The target is ribosomal RNA small subunit methyltransferase G from Mycobacterium bovis: MSPIEPAASAIFGPRLGLARRYAEALAGPGVERGLVGPREVGRLWDRHLLNCAVIGELLERGDRVVDIGSGAGLPGVPLAIARPDLQVVLLEPLLRRTEFLREMVTDLGVAVEIVRGRAEESWVQDQLGGSDAAVSRAVAALDKLTKWSMPLIRPNGRMLAIKGERAHDEVREHRRVMIASGAVDVRVVTCGANYLRPPATVVFARRGKQIARGSARMASGGTA

The starting design is an 80-residue minibinder: MTVEELVLSILLKMMRLYELMAAEGVPEDTQYKIHMLMIEGLRGSPEAIETLEREAPKFSPEVRAVLEEIIADLREKLRR

This is the structural model for those sequences.
Amino acid sequence: MSPIEPAASAIFGPRLGLARRYAEALAGPGVERGLVGPREVGRLWDRHLLNCAVIGELLERGDRVVDIGSGAGLPGVPLAIARPDLQVVLLEPLLRRTEFLREMVTDLGVAVEIVRGRAEESWVQDQLGGSDAAVSRAVAALDKLTKWSMPLIRPNGRMLAIKGERAHDEVREHRRVMIASGAVDVRVVTCGANYLRPPATVVFARRGKQIARGSARMASGGTA
Amino acid sequence: MTVEELVLSILLKMMRLYELMAAEGVPEDTQYKIHMLMIEGLRGSPEAIETLEREAPKFSPEVRAVLEEIIADLREKLRR
């Protein structure tokens, strides 16, 4: 028996069947429509679904969670499947991707909200601000990701960025900017140590009481 | 038995538990409640294990037997 099957069952529990349907949607239509690279199909479970869903260990019951740059739905859709108590919002700027996401989640019956927009837009910050957590996977370097995440979450809310082996290096490189953007308690943590070899690696931070909204964002939007 | 072997044993029993619960028509909400308690127990929550012990008698003898095996394994893991 493959070690993936027990891990998938542990992470998705009674909703594993739904997770399989999501994987099938990525492997077929997702590839055809350019949301998933063909080479990624053989890695959907151990590199994508499981690593994404397992970060739910860092989320609390009923949390409102914004998935920044959701793309094909990662990590937001695996989280929503594994944790139906969460209020998941998929934030994605590209029309083609939001059309795919909307079709897919409707067909699957997965309860998520889809917002077509960019994290730095004022109206997005007004609509999504005060969320309990912002999650992301492989969408940007930590300095930009922190600037995008902090305005979307409440004071003491969490930023969870799924990263690879360079997570500690990225934190060291960007810590000063992350703190300047309002991050506190910046750490690299692992999830899924009981199920995954290796565990998922997450850069964790909390939003402090105050952040530099608006004016700092305007200054950072320019050239060099 | 190593900690790694114990964890694998727990996961395999959880797979069997979900199959049994589904076959008996246990409501999905109930399955999800038990699932989350087992996950919390696997992460080291003695309170979750105590709750599982209170919940186990509410199930059929077949489901209860598997759930009690999982509970015993969770308590063994917690002792380590």

The site comprises the target's N-terminal segment, from M1 to R15, together with E57, R83 to D85, and the loop residues N194 and Y195. The binder's first helix lies along the N-terminal segment, while its second reaches across the rest of the site. All structures and effects on binding described here are computed, and none has been tested by experiment. Each step alters the template, the best design up to that point, and is judged against it.

## Step 1: L11K

Binder L11, in the first helix, rests against target P6 and Y195. With lysine here, the design ranks worse. K11 touches target P6 and A10 and hydrogen-bonds to the N194 backbone, but loses Y195. That bond probably cannot repay the cost of placing a charge among nonpolar groups.

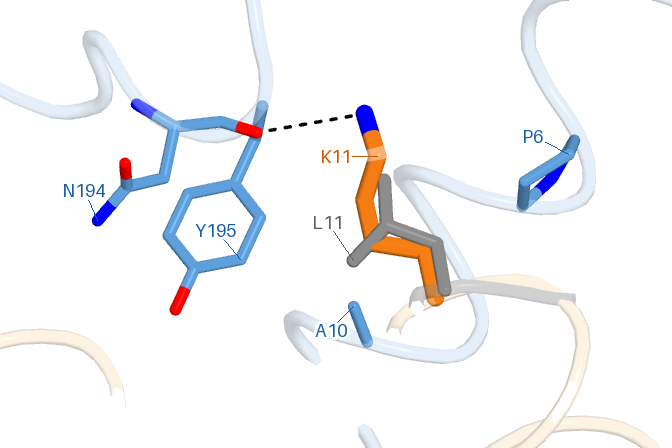
L11K beside target P6, A10, N194 and Y195, with the old side chain gray, the new one orange and target residues blue. In every panel, a dashed line is a polar contact in that particular model; a bond that most other predictions lack is treated as absent in the text.

## Step 2: M15H

One turn further along, binder M15 spans target M1, E5, P6 and S9. Histidine is predicted to impair binding. It retains only S9, adding a hydrogen bond there, which suggests that a rigid polar ring covers this surface less well than flexible methionine.

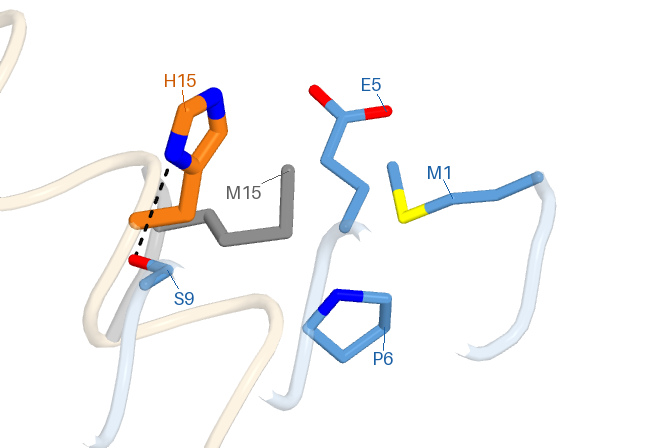
M15H with target M1, E5, P6 and S9.

## Step 3: E28W and M36E

In the binder's second helix, E28 forms a salt bridge with target R15, and M36 lies against target R83. The double change ranks far worse. W28 contacts target P14, R15 and P84, while E36 pairs with target R61 but sits near D85. Repulsion from that aspartate may contribute, although the two changes cannot be separated.

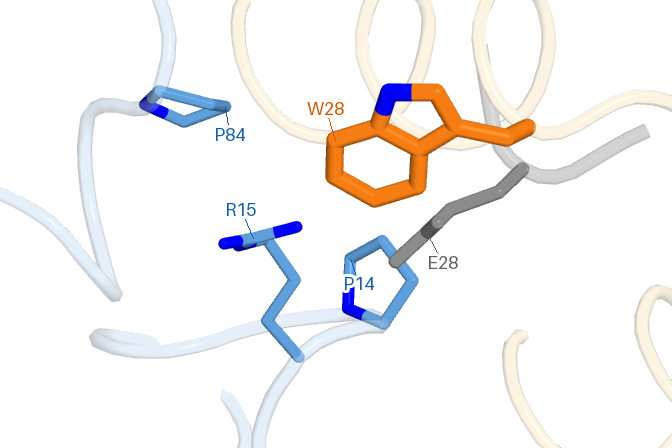
E28W with target P14, R15 and P84.

## Step 4: L12E and R43M

Binder L12 touches target M1, and binder R43 touches target E57. Predicted binding is essentially unchanged, so the template stays. E12 still meets M1, whereas M43 only grazes target E57 and N194, suggesting that neither original side chain is essential.

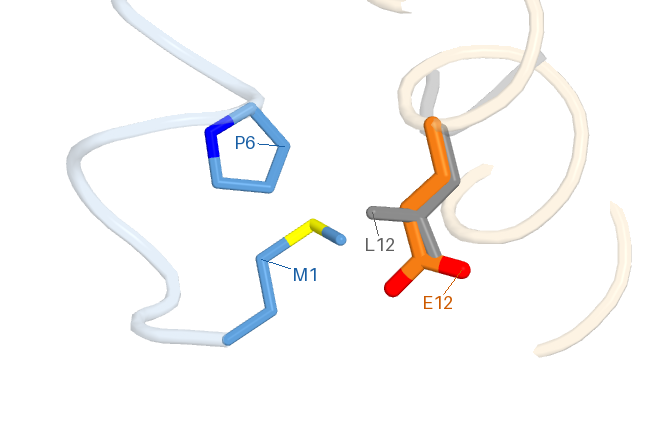
L12E with target M1 and P6.

## Step 5: L12P

Binder L12, the neighbor of target M1, now becomes proline. This variant is predicted to bind more weakly. P12 contacts target P6, but binder L8 and M15 lose their hold on it. Proline lacks the backbone amide hydrogen used within a helix and may distort this one.

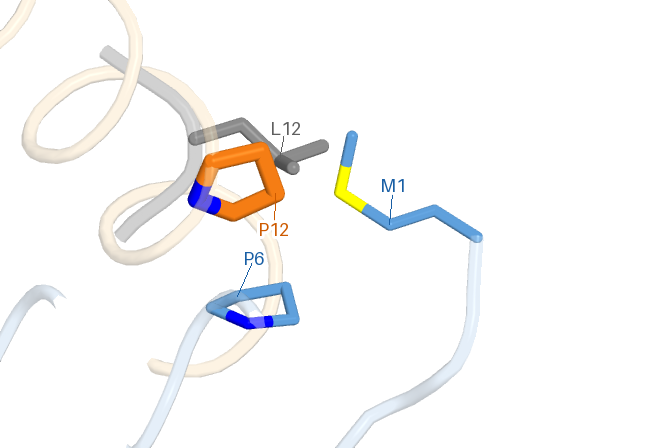
L12P with target M1 and P6.

## Step 6: L11V

Valine replaces binder L11, which contacts target P6 and Y195. The design ranks better and becomes the template. V11 keeps P6 and exchanges Y195 for target A10. It may fit the target helix more comfortably, reaching A10 without the charge that lysine brings.

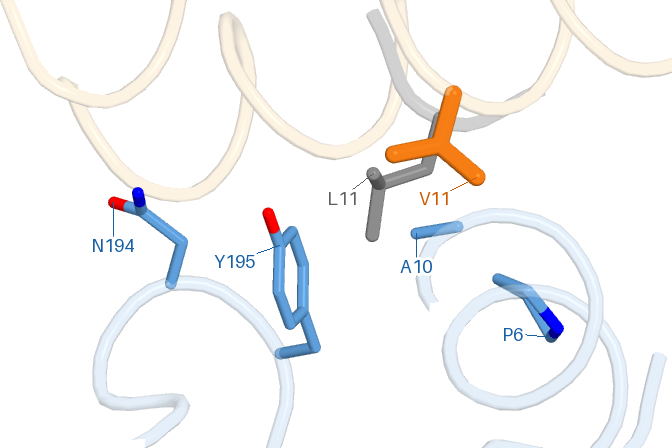
L11V with target P6, A10, N194 and Y195.

## Step 7: Q31F

Binder Q31, in the second helix, lies against target P14. Phenylalanine is predicted to impair binding severely. The ring also touches P14, so the local contacts do not explain the loss, though its bulk may be hard to accommodate.

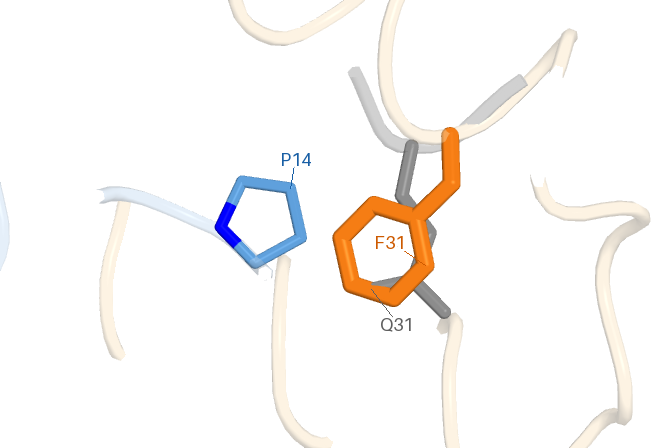
Q31F with target P14.

## Step 8: R43S

Binder R43, which leans on target E57, is shortened to serine. The design ranks about the same and is not retained. S43 has no stable partner on the target, again implying that the E57 contact contributes little.

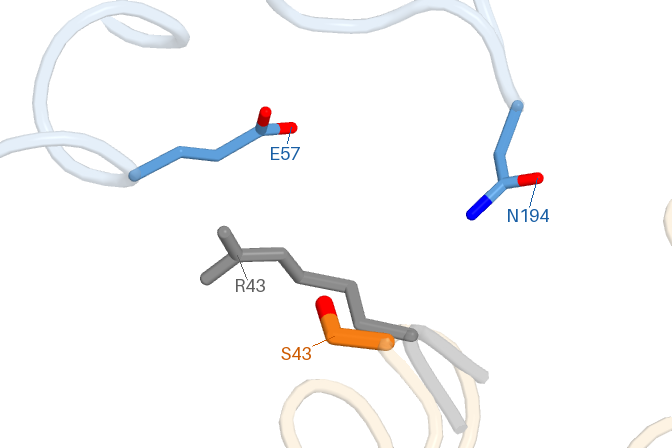
R43S with target E57 and N194.

## Step 9: Y18F

Binder Y18, in the first helix, covers target G13 and P14. Removing its hydroxyl makes little difference to predicted binding, and the template keeps tyrosine. F18 covers the same residues, so the hydroxyl appears dispensable.

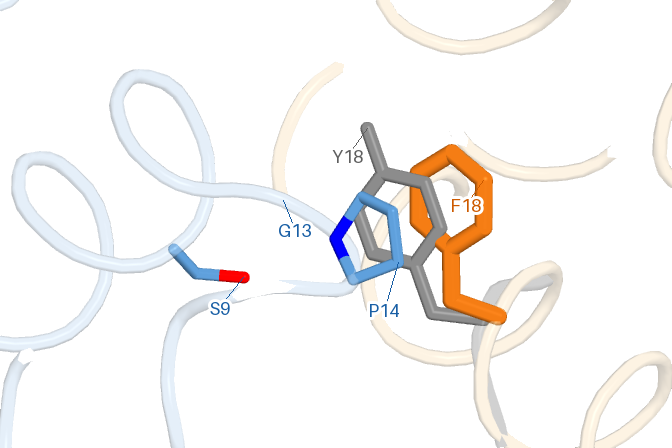
Y18F with target S9, G13 and P14.

## Step 10: H35W

Binder H35 meets target G13 and P14 from the second helix. The tryptophan variant ranks far worse. Its placement on the target cannot be modeled reliably, leaving its contacts unknown. The larger ring may lack room so close to the target backbone.

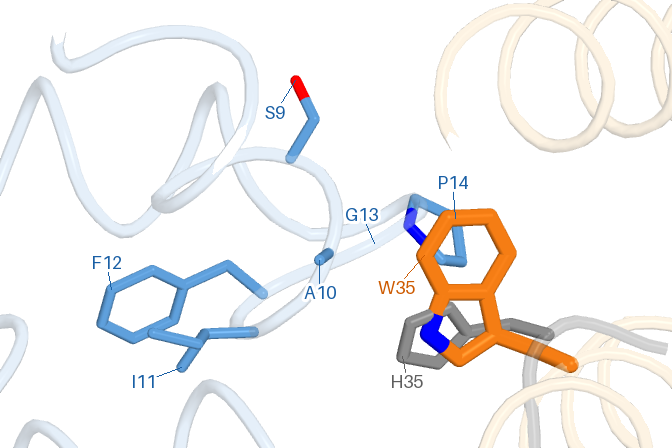
H35W with target residues S9 through P14.

## Step 11: V7I and V11F

Binder V7 touches target N194, and binder V11 touches target P6 and A10. Together, the changes are predicted to improve binding, and both enter the template. I7 keeps N194, while F11 reaches target P6, A7, A10, N194 and Y195. The ring plausibly helps by bridging the target's helix and loop, but neither change is tested alone.

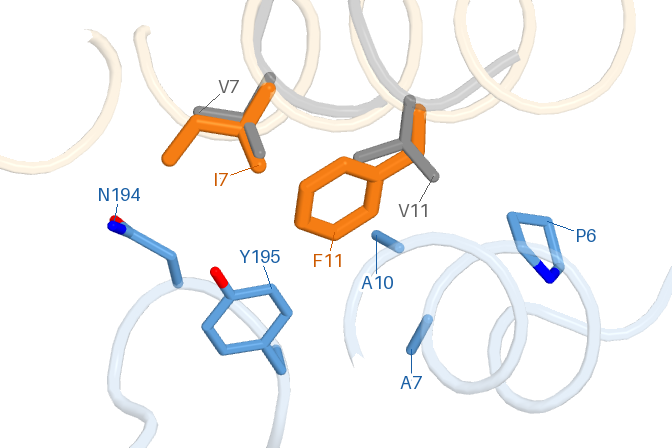
V11F and V7I with target P6, A7, A10, N194 and Y195.

## Step 12: Y32F and R43K

Binder Y32 rests on target P84 and hydrogen-bonds to D85; binder R43 contacts target E57 and, in this template, bonds to its backbone. The ranking hardly moves, and neither change is kept. F32 lies against target R83 and P84, and K43 only brushes E57, so both hydrogen bonds seem expendable.

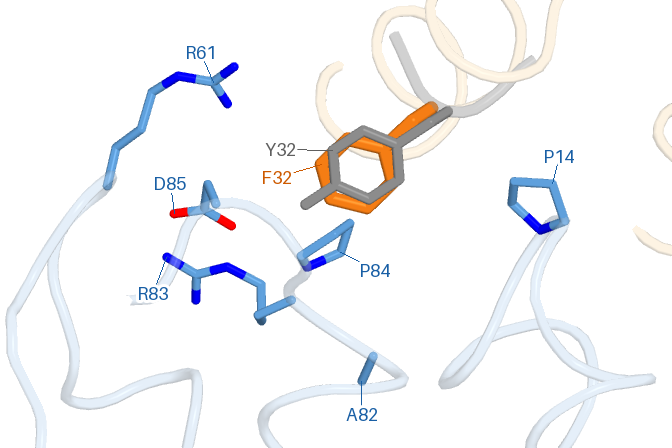
Y32F with target P14, R61 and A82 through D85.

## Step 13: Y18L

Leucine replaces the ring of binder Y18 over target G13 and P14. Predicted binding is similar, and the template stands. L18 preserves both contacts, suggesting that an aliphatic side chain can serve as well as an aromatic one.

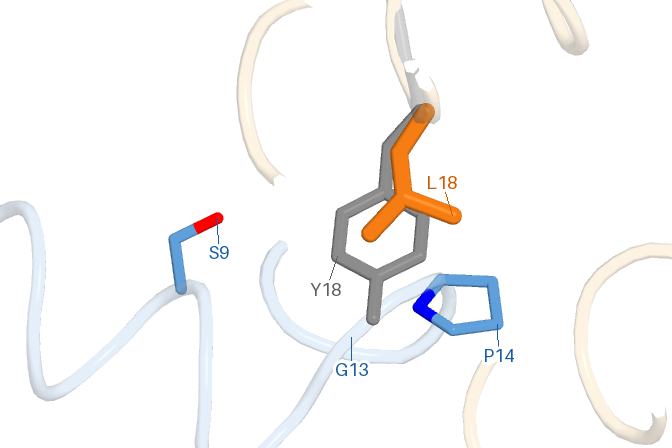
Y18L with target S9, G13 and P14.

## Step 14: I39R

Binder I39, in the second helix, makes only marginal contact with target A10 and Y195. The arginine variant is predicted to bind more tightly and becomes the template. R39 lies along target Y195 and hydrogen-bonds both to it and to the target I11 backbone, which binder H35 now also engages. Greater reach and a hydrogen-bond donor probably account for the gain.

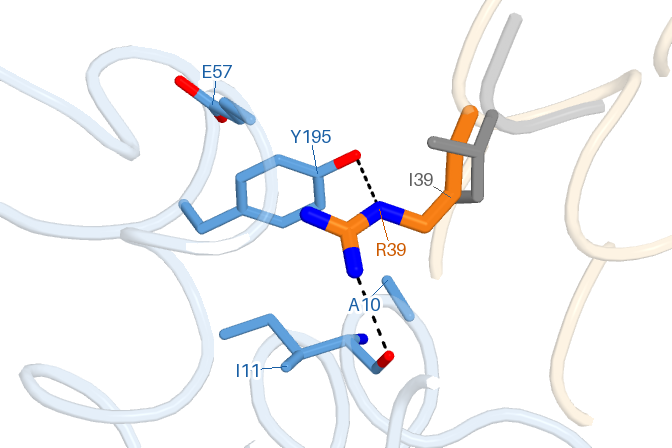
I39R with target A10, I11, E57 and Y195.

## Step 15: L8E

Binder L8, in the first helix, touches target P6. With glutamate the design ranks level with the template, which is retained. E8 makes no lasting target contact, so this position is probably peripheral.

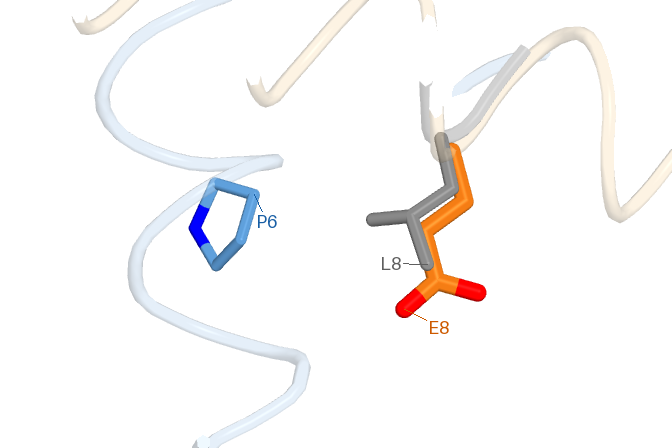
L8E with target P6.

## Step 16: F11L and Y18T

Binder F11 contacts target P6, A7, A10 and Y195, while binder Y18 covers target G13 and P14. Shrinking both is predicted to impair binding slightly. L11 keeps only P6 and Y195, and T18 scarcely reaches target S9 and G13. Reduced packing at either position could be responsible.

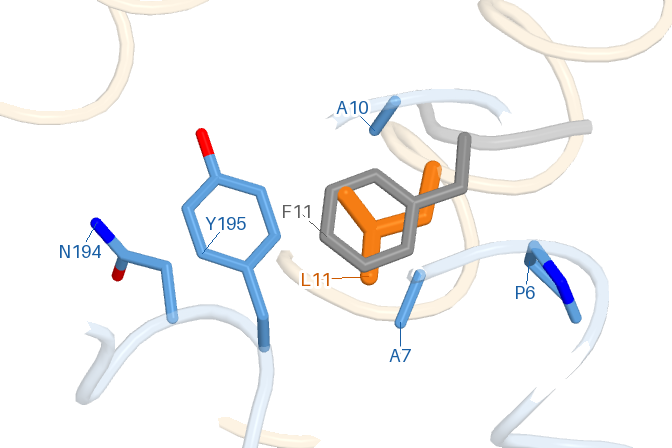
F11L with target P6, A7, A10, N194 and Y195.

## Step 17: R39W

Tryptophan replaces binder R39, which bonds to target Y195 and the target I11 backbone. The two designs rank alike, and arginine stays. W39 contacts target A10, I11 and Y195 and hydrogen-bonds to the A10 backbone. A large side chain that donates to the backbone thus seems to matter more than positive charge.

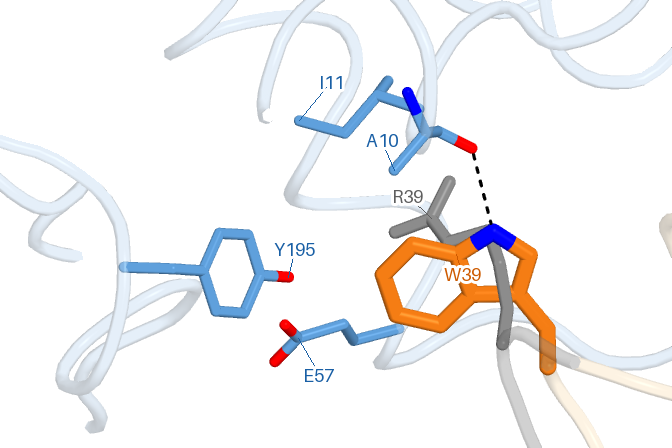
R39W with target A10, I11, E57 and Y195.

## Step 18: M36L

Binder M36 lies against target R83. With leucine, the design is predicted to bind more weakly, so methionine remains. L36 makes only faint contact with R83, probably because its shorter, branched chain cannot follow the arginine as closely.

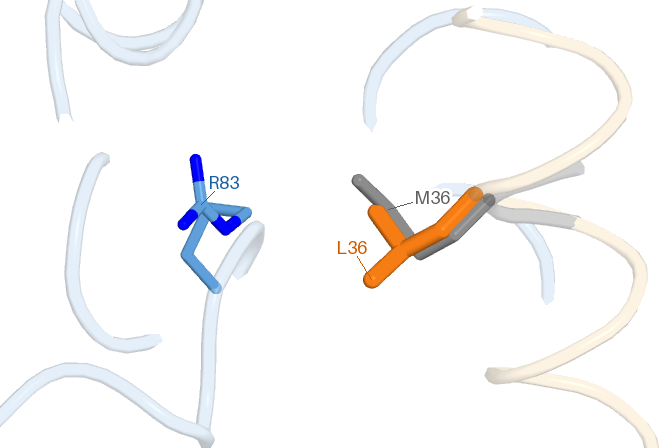
M36L with target R83.

## The final design

The best design is the template from step 14, which carries V7I, L11F and I39R and ranks far better than the start, with a confidently modeled interface.

Its sequence is: MTVEELILSIFLKMMRLYELMAAEGVPEDTQYKIHMLMREGLRGSPEAIETLEREAPKFSPEVRAVLEEIIADLREKLRR

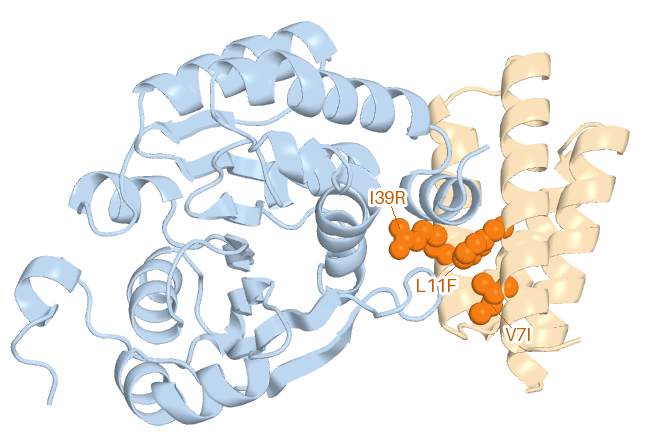
The final complex, with the target pale blue, the binder pale orange and the side chains that differ from the start as orange spheres.

On the binder's first helix, the predictions favor nonpolar coverage of the target's N-terminal helix and the nearby loop. Phenylalanine at 11, accompanied by isoleucine at 7, links target P6 and A10 to Y195, and methionine at 15 extends along the target from M1 to S9. On the second helix, they favor a large hydrogen-bond donor at 39, arginine or tryptophan, that reaches both the target backbone and Y195. They also favor retaining binder Q31 and H35 beside target P14, and binder M36 against target R83.

Binder positions 8, 12, 18, 32 and 43 appear more permissive, although 18 keeps its packing only with the larger side chains tried. The changes to avoid, according to the predictions, are lysine at 11, proline at 12, histidine at 15, bulky aromatics at 31 or 35, leucine at 36, and the combination of E28W with M36E.